User: The target is the Peptidase S24/S26A/S26B/S26C domain-containing protein from Acinetobacter.

Target sequence: MNKSNLTQQPSNDKSDFLAGDVVVFTDPKKPDHLMTVHKVQGDGVLLNGNRSFALAHLIRAATVAEVLAKRRLTAAEQALAEVP

Starting minibinder: SKPTEEQSADVLVSIVERAGKKGYINGSQAEYIANVALKALEAIDKNPGEEPTKEDEKILKAAFEKVAKKYPKIKKHVAEIKGELYKFIFLGQ

Predicted complex (target, then binder):
Amino acid sequence: MNKSNLTQQPSNDKSDFLAGDVVVFTDPKKPDHLMTVHKVQGDGVLLNGNRSFALAHLIRAATVAEVLAKRRLTAAEQALAEVP
Amino acid sequence: SKPTEEQSADVLVSIVERAGKKGYINGSQAEYIANVALKALEAIDKNPGEEPTKEDEKILKAAFEKVAKKYPKIKKHVAEIKGELYKFIFLGQ
Repeated sequence: MNKSNLTQQPSNDKSDFLAGDVVVFTDPKKPDHLMTVHKVQGDGVLLNGNRSFALAHLIRAATVAEVLAKRRLTAAEQALAEVP
Repeated sequence: SKPTEEQSADVLVSIVERAGKKGYINGSQAEYIANVALKALEAIDKNPGEEPTKEDEKILKAAFEKVAKKYPKIKKHVAEIKGELYKFIFLGQ
């Protein structure tokens, strides 16, 4: 089931994040630690109990493998974790 | 009395997002400003509910001087963001 039925929806605050969600930066040059969503406010996301901030489009949900590893994984690492 | 850290963080994010939407600052600048200021707010909130102190003013001022030093070309907009936050924390606005 898609939350956005097709891509016709406006994306001004296109954050599907909820408080408690575990997220990582998408950019591999940024820190690879896990972060927890505190509050979504417009295009911004307050993280780790409002101790830091990221724009919603610069983060994504951590995968199960990343939660277990406690860090962002590269595409190669993620592929190995998902395929037995 | 000074606002809570959470109340101040909400106001800060609103100010920064508005500046970003108006094109006064870009996304990298918005993230830097927000994160430097959030660190300052954490330090200011050591005694929530008390009257703001000169130390609190110095903390906020130092944070925004760091921002203006990093991004001198937008120092006018940095000053405006600081001013709005200052009014909220220190002037009850």

Expert: All structures and binding changes here are computed predictions, not laboratory measurements.

User: What does aspartate in place of the binder's Ser28 do?

Expert: It is predicted to be harmless, ranking about the same as the start. Neither side chain at this helix 2 position keeps a steady contact with the target, and elsewhere the binder's Glu17 stops resting on target Gly42. The starting sequence remains the working design.

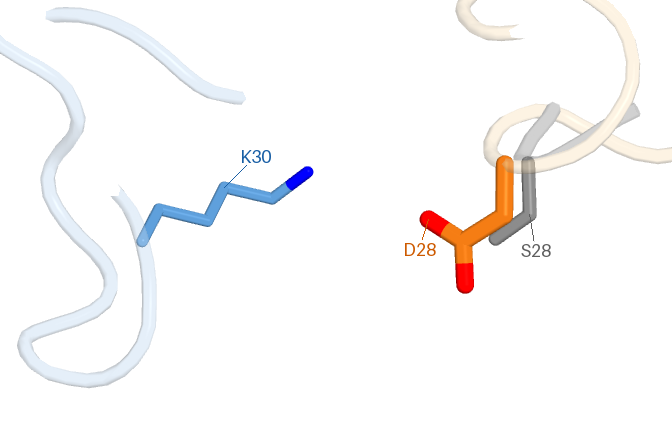
Aspartate (orange) in place of Ser28 (gray), with target Lys30 in blue. Dashes in these pictures mark polar contacts in a single prediction; the discussion ignores those that don't recur across predictions.

User: What about tryptophan in place of Asn35 and serine in place of Leu38?

Expert: This candidate ranks worse. On helix 2, Asn35 lies against target Ser52 and Phe53 and hydrogen-bonds to the Phe53 backbone, while Leu38 covers target Leu46, Arg51, Ser52 and Phe53. The candidate has no reliable predicted placement, so its new contacts are unknown. Crowding by tryptophan and loss of leucine's nonpolar surface are both plausible causes.

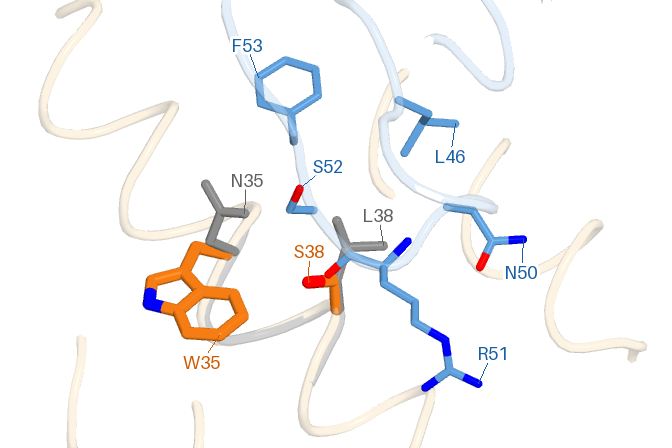
Tryptophan in place of Asn35 and serine in place of Leu38, overlaid on the working design's pose near target Leu46, Ser52 and Phe53.

User: And glutamate in place of Asp10, with glutamine in place of Leu38?

Expert: Predicted affinity falls. Asp10, on helix 1, has a salt bridge to target Lys39 and a backbone hydrogen bond with target Gln41. How the candidate docks is uncertain. Polar glutamine may be a poor partner for target Leu46 and Phe53, but the two replacements are not separated here.

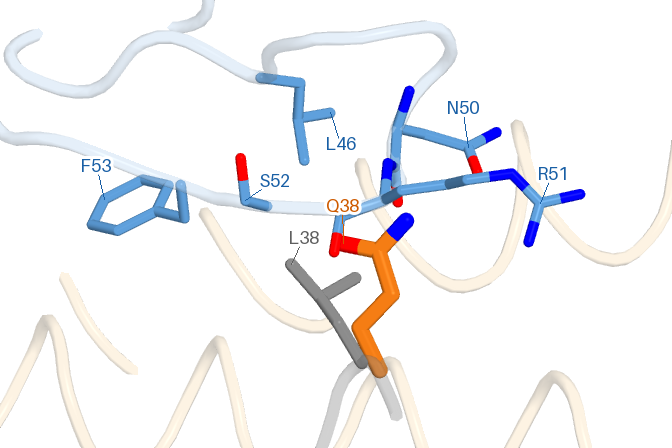
Glutamine in place of Leu38, superimposed on the working design's pose beside target Leu46, Arg51, Ser52 and Phe53.

User: How does leucine in place of Glu17 fare?

Expert: Predicted binding is much stronger. Glu17, on helix 1, touches target Gly42 and hydrogen-bonds to the backbone of target Asp43. Leucine settles against target Gly44 instead, and the binder's Glu6 gains a hydrogen bond to target Asn50. Glycine leaves the backbone accessible to a nonpolar side chain, and removing a negative charge near Asp43 may also help. This becomes the working design.

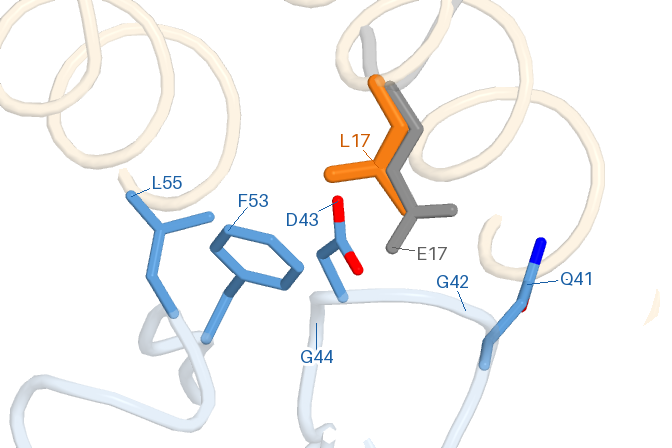
Leucine in place of Glu17, with target Gly42, Asp43 and Gly44.

User: What happens with histidine in place of Glu31 and aspartate in place of Glu42?

Expert: The pair ranks far worse than the working design. Glu31, on helix 2, forms a salt bridge with target Lys30, lies along target Phe53, Ala54 and Leu55, and hydrogen-bonds to the Leu55 backbone. Histidine offers only a hydrogen bond to the Phe53 backbone. Farther along the helix, Glu42 pairs with target Arg51, whereas the shorter aspartate finds no lasting partner. Either loss could contribute.

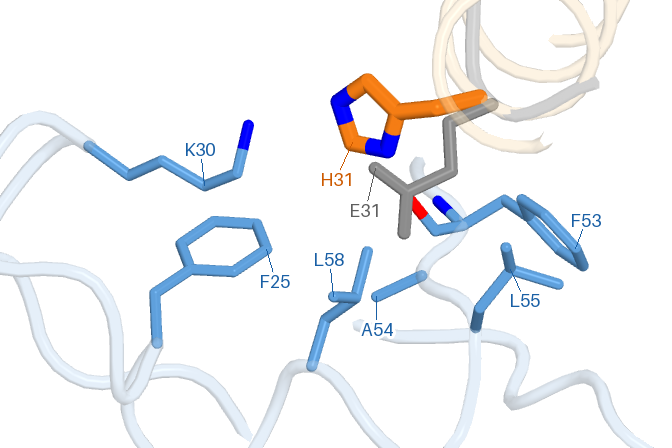
Histidine in place of Glu31, with target Lys30, Phe53, Ala54 and Leu55.

User: What about tyrosine in place of both Glu6 and Glu42?

Expert: This is expected to reduce affinity. Glu6, on helix 1, hydrogen-bonds to target His38 and Asn50 and forms a salt bridge with target Lys39, while tyrosine merely rests on His38 and Asn50. Tyr42 touches and hydrogen-bonds to target Arg51 but cannot pair with its charge. The binder's Glu5 gains contact with Asn50, which apparently does not make up for the lost salt bridges.

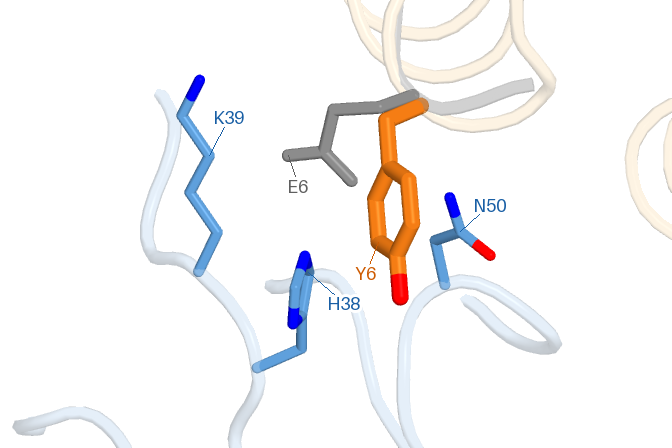
Tyrosine in place of Glu6, with target His38, Lys39 and Asn50.

User: And tyrosine in place of Val13?

Expert: Predicted affinity falls sharply. Val13, on helix 1, fits against target Gln41, Leu46 and Phe53. With tyrosine, the prediction settles on no trustworthy arrangement of the complex. The likely reason is that a space suited to compact valine cannot take a large ring.

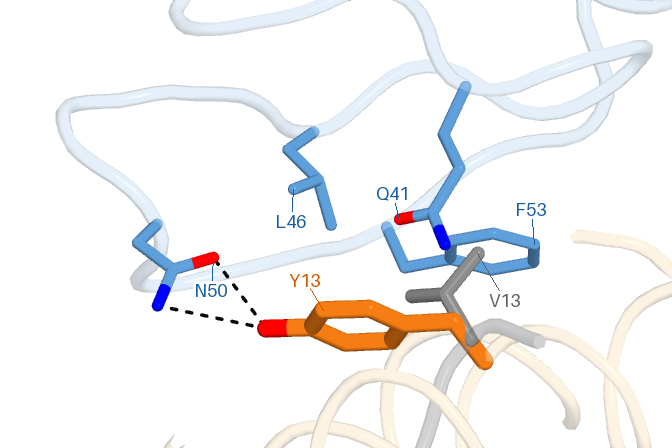
Tyrosine in place of Val13, with target Gln41, Leu46 and Phe53.

User: What comes of glutamate in place of Asp10 together with aspartate in place of Ser28?

Expert: The combination is predicted to be helpful. Glu10 keeps the salt bridge to target Lys39 and the backbone hydrogen bond with target Gln41, and the binder's Ser14 gains a hydrogen bond to Gln41. Asp28 just grazes target Lys30, where serine has no steady contact.

Asp28 alone makes little difference to the starting design, which hints that glutamate's longer reach matters, although the background now differs. The result also suggests that Gln38 is the liability in the earlier candidate carrying Glu10. Both Glu10 and Asp28 join Leu17 in the working design.

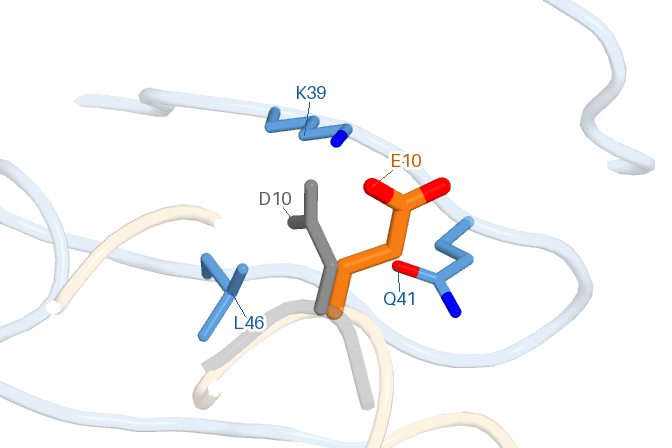
Glutamate in place of Asp10, with target Lys39, Gln41 and Leu46.

User: How about tyrosine in place of Glu6 and methionine in place of Glu31?

Expert: Predicted binding is weaker. Tyr6 lies against target His38, Gly49 and Asn50, and Met31 against target Phe25, Phe53, Ala54, Leu55 and Leu58. However, the glutamates' hydrogen bonds disappear, as do their salt bridges to target Lys39 and Lys30, and the binder's Asn35 loses touch with target Ser52. Broader packing seems a poor trade for these polar links.

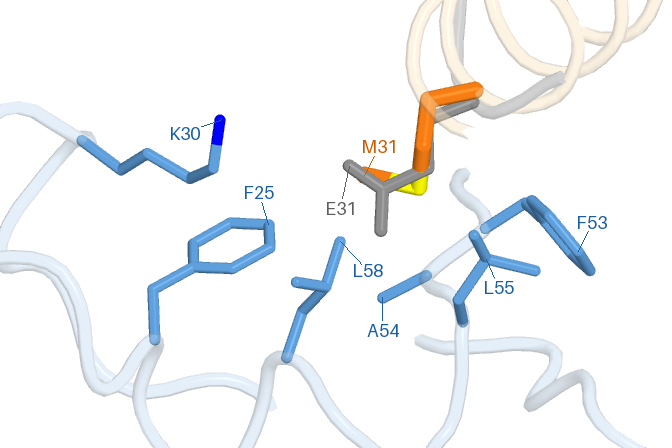
Methionine in place of Glu31, with target Phe25, Lys30, Phe53, Leu55 and Leu58.

User: What do leucine in place of Glu5 and aspartate in place of Gly27 do?

Expert: Predicted affinity rises. Leu5, on helix 1, rests on target Asn50, as glutamate does. On helix 2, Gly27 only brushes target Leu55, whereas aspartate sits against it and hydrogen-bonds to target His57. The binder's Ala9 also gains contact with target Leu46, and its Leu17 with target Asp43. The new hydrogen bond is a plausible contributor, but neither replacement is assessed alone. Both enter the working design.

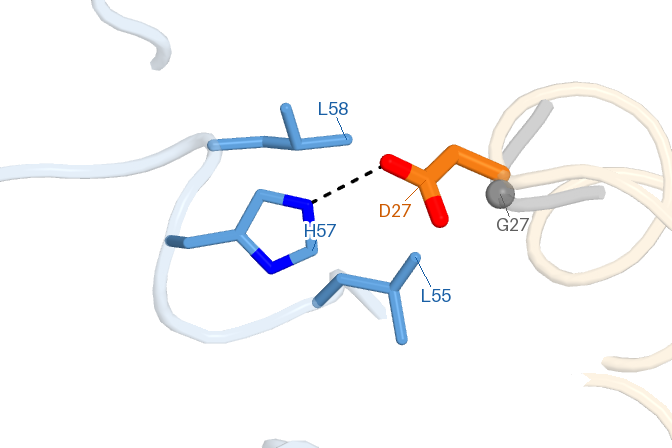
Aspartate in place of Gly27, with target Leu55, His57 and Leu58.

User: What about tyrosine in place of Ala34?

Expert: It is predicted to be very harmful. Ala34, on helix 2, sits directly against target Phe53. The candidate cannot be placed on the target with confidence, so the explanation is an inference: the helix probably passes too close to Phe53 to admit another ring.

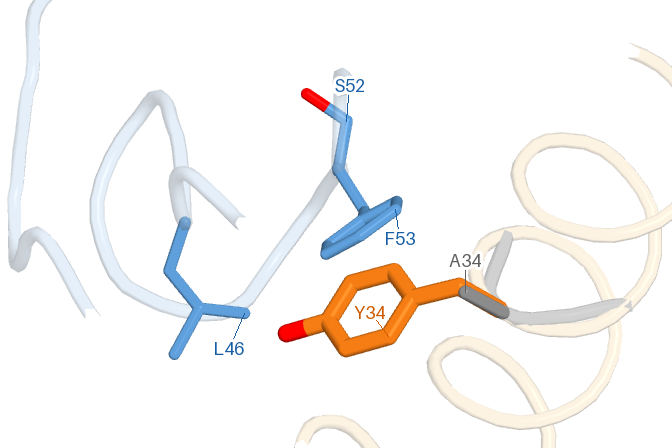
Tyrosine in place of Ala34, overlaid on the working design's pose near target Leu46, Ser52 and Phe53.

User: And phenylalanine in place of Ala9, with leucine in place of Ala34?

Expert: This candidate ranks far worse. Ala9, on helix 1, touches target Leu46 and Asn50, and Ala34 meets target Phe53. No dependable bound structure emerges for the larger residues. Both are nonpolar, so excess bulk at one or both positions is the likelier problem.

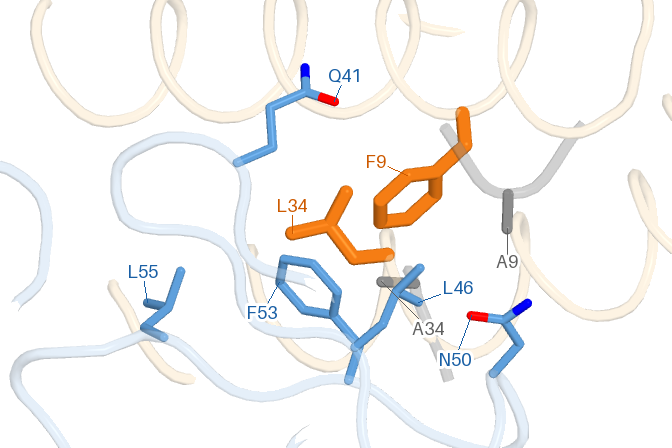
Phenylalanine in place of Ala9 and leucine in place of Ala34, with target Leu46, Asn50 and Phe53.

User: How does glutamine in place of Glu6 fare alongside isoleucine in place of Ala34?

Expert: Together they are expected to reduce affinity. Gln6 retains the hydrogen bonds to target His38 and Asn50 but, being neutral, loses the salt bridge to target Lys39. Ile34 still meets target Phe53. Elsewhere, the binder's Leu17 leaves target Gly44, its Asn35 leaves target Ser52, and its Asp28 loses the salt bridge it makes to target Lys30 in the working design. The missing charge, a shift caused by bulkier isoleucine, or both could be responsible.

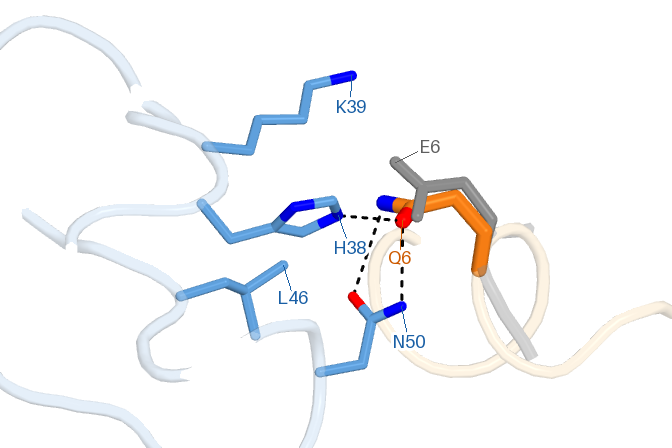
Glutamine in place of Glu6, with target His38, Lys39 and Asn50.

User: What happens with asparagine in place of Leu17 and aspartate in place of Asn35?

Expert: Predicted binding is far weaker. Asn17 exchanges leucine's packing against target Asp43 and Gly44 for a hydrogen bond to the backbone of target Gln41. Asp35 keeps the hydrogen bond to the target's Phe53 backbone but no longer nestles against Ser52 and Phe53. The binder's Glu6 also loses its salt bridge to target Lys39. Hydrogen bonds alone appear not to replace a close fit here.

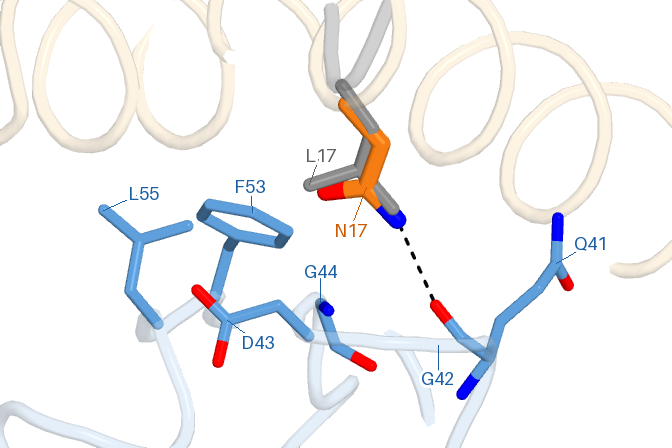
Asparagine in place of Leu17, with target Gln41, Asp43 and Gly44.

User: What about glycine in place of Ala9 and isoleucine in place of Ala34?

Expert: Predicted affinity falls steeply. Without alanine's methyl group, position 9 loses its hold on target Leu46 and Asn50. Ile34 stays against target Phe53, but the binder's Leu17, Asn35 and Leu38 lose contact with target Gly44, Ser52 and Leu46, respectively. The Leu17 and Asn35 losses occur in both Ile34 candidates, suggesting that isoleucine disturbs the fit. Glycine may add a gap or loosen helix 1.

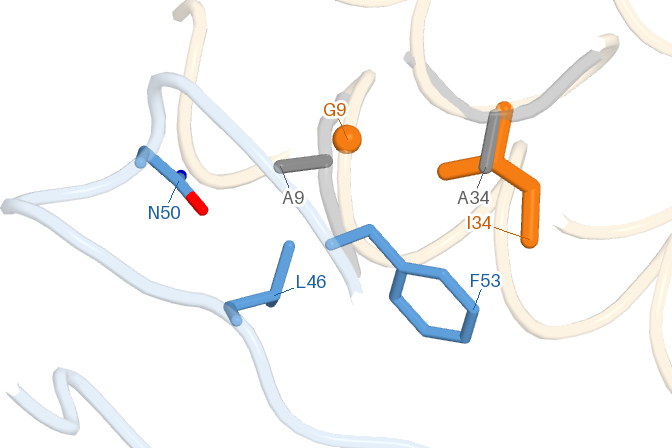
Glycine in place of Ala9 and isoleucine in place of Ala34, with target Leu46, Asn50 and Phe53.

User: And tryptophan in place of Glu10, with glutamate in place of Asn35?

Expert: The pair is predicted to be harmful. Trp10 lies against target Lys39 and Gln41 and keeps the backbone hydrogen bond, but gives up the salt bridge. Glu35 still touches target Ser52 while losing both the packing and the hydrogen bond with target Phe53. Each replacement removes a polar link, and either may account for the result.

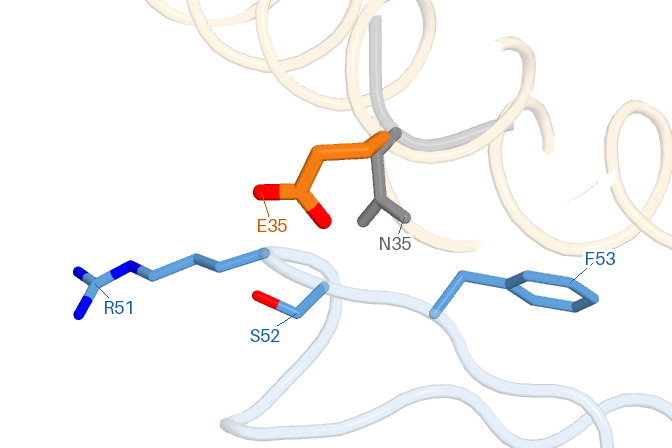
Glutamate in place of Asn35, with target Arg51, Ser52 and Phe53.

User: Which design ranks best overall?

Expert: The working design with Leu5, Glu10, Leu17, Asp27 and Asp28. It ranks far better than the start, and its interface is predicted with confidence.

Final sequence: SKPTLEQSAEVLVSIVLRAGKKGYINDDQAEYIANVALKALEAIDKNPGEEPTKEDEKILKAAFEKVAKKYPKIKKHVAEIKGELYKFIFLGQ

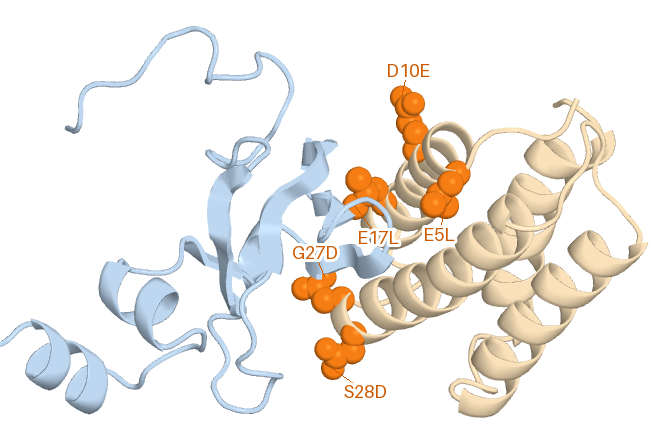
The final complex, with the target in pale blue, the binder in pale orange and side chains that differ from the start as orange spheres.

User: What does this target want from a binder?

Expert: The predictions favor two helices fitted closely over the target strands carrying Leu46 and Phe53. At the center, they favor small Ala9 and Ala34, compact Val13 and nonpolar Leu38 on the binder, with Asn35 bonding to the target's Phe53 backbone. Leucine at binder position 17, beside target Asp43 and Gly44, gives the clearest predicted gain from a single replacement.

Around that center, they favor acidic binder residues: Glu6 and Glu10 toward target Lys39, Glu31 toward target Lys30 and the Leu55 backbone, and Asp27 toward target His57. Asp28 also reaches Lys30, though neither it nor Leu5 shows a benefit of its own.

They disfavor large side chains at binder positions 9, 13 and 34, glycine at 9, polar residues at 17 and 38, acidic residues at 35, and trading salt bridges for more packing. Apart from Leu17 and the tyrosines at 13 and 34, these preferences rest on paired replacements and are less certain for each position.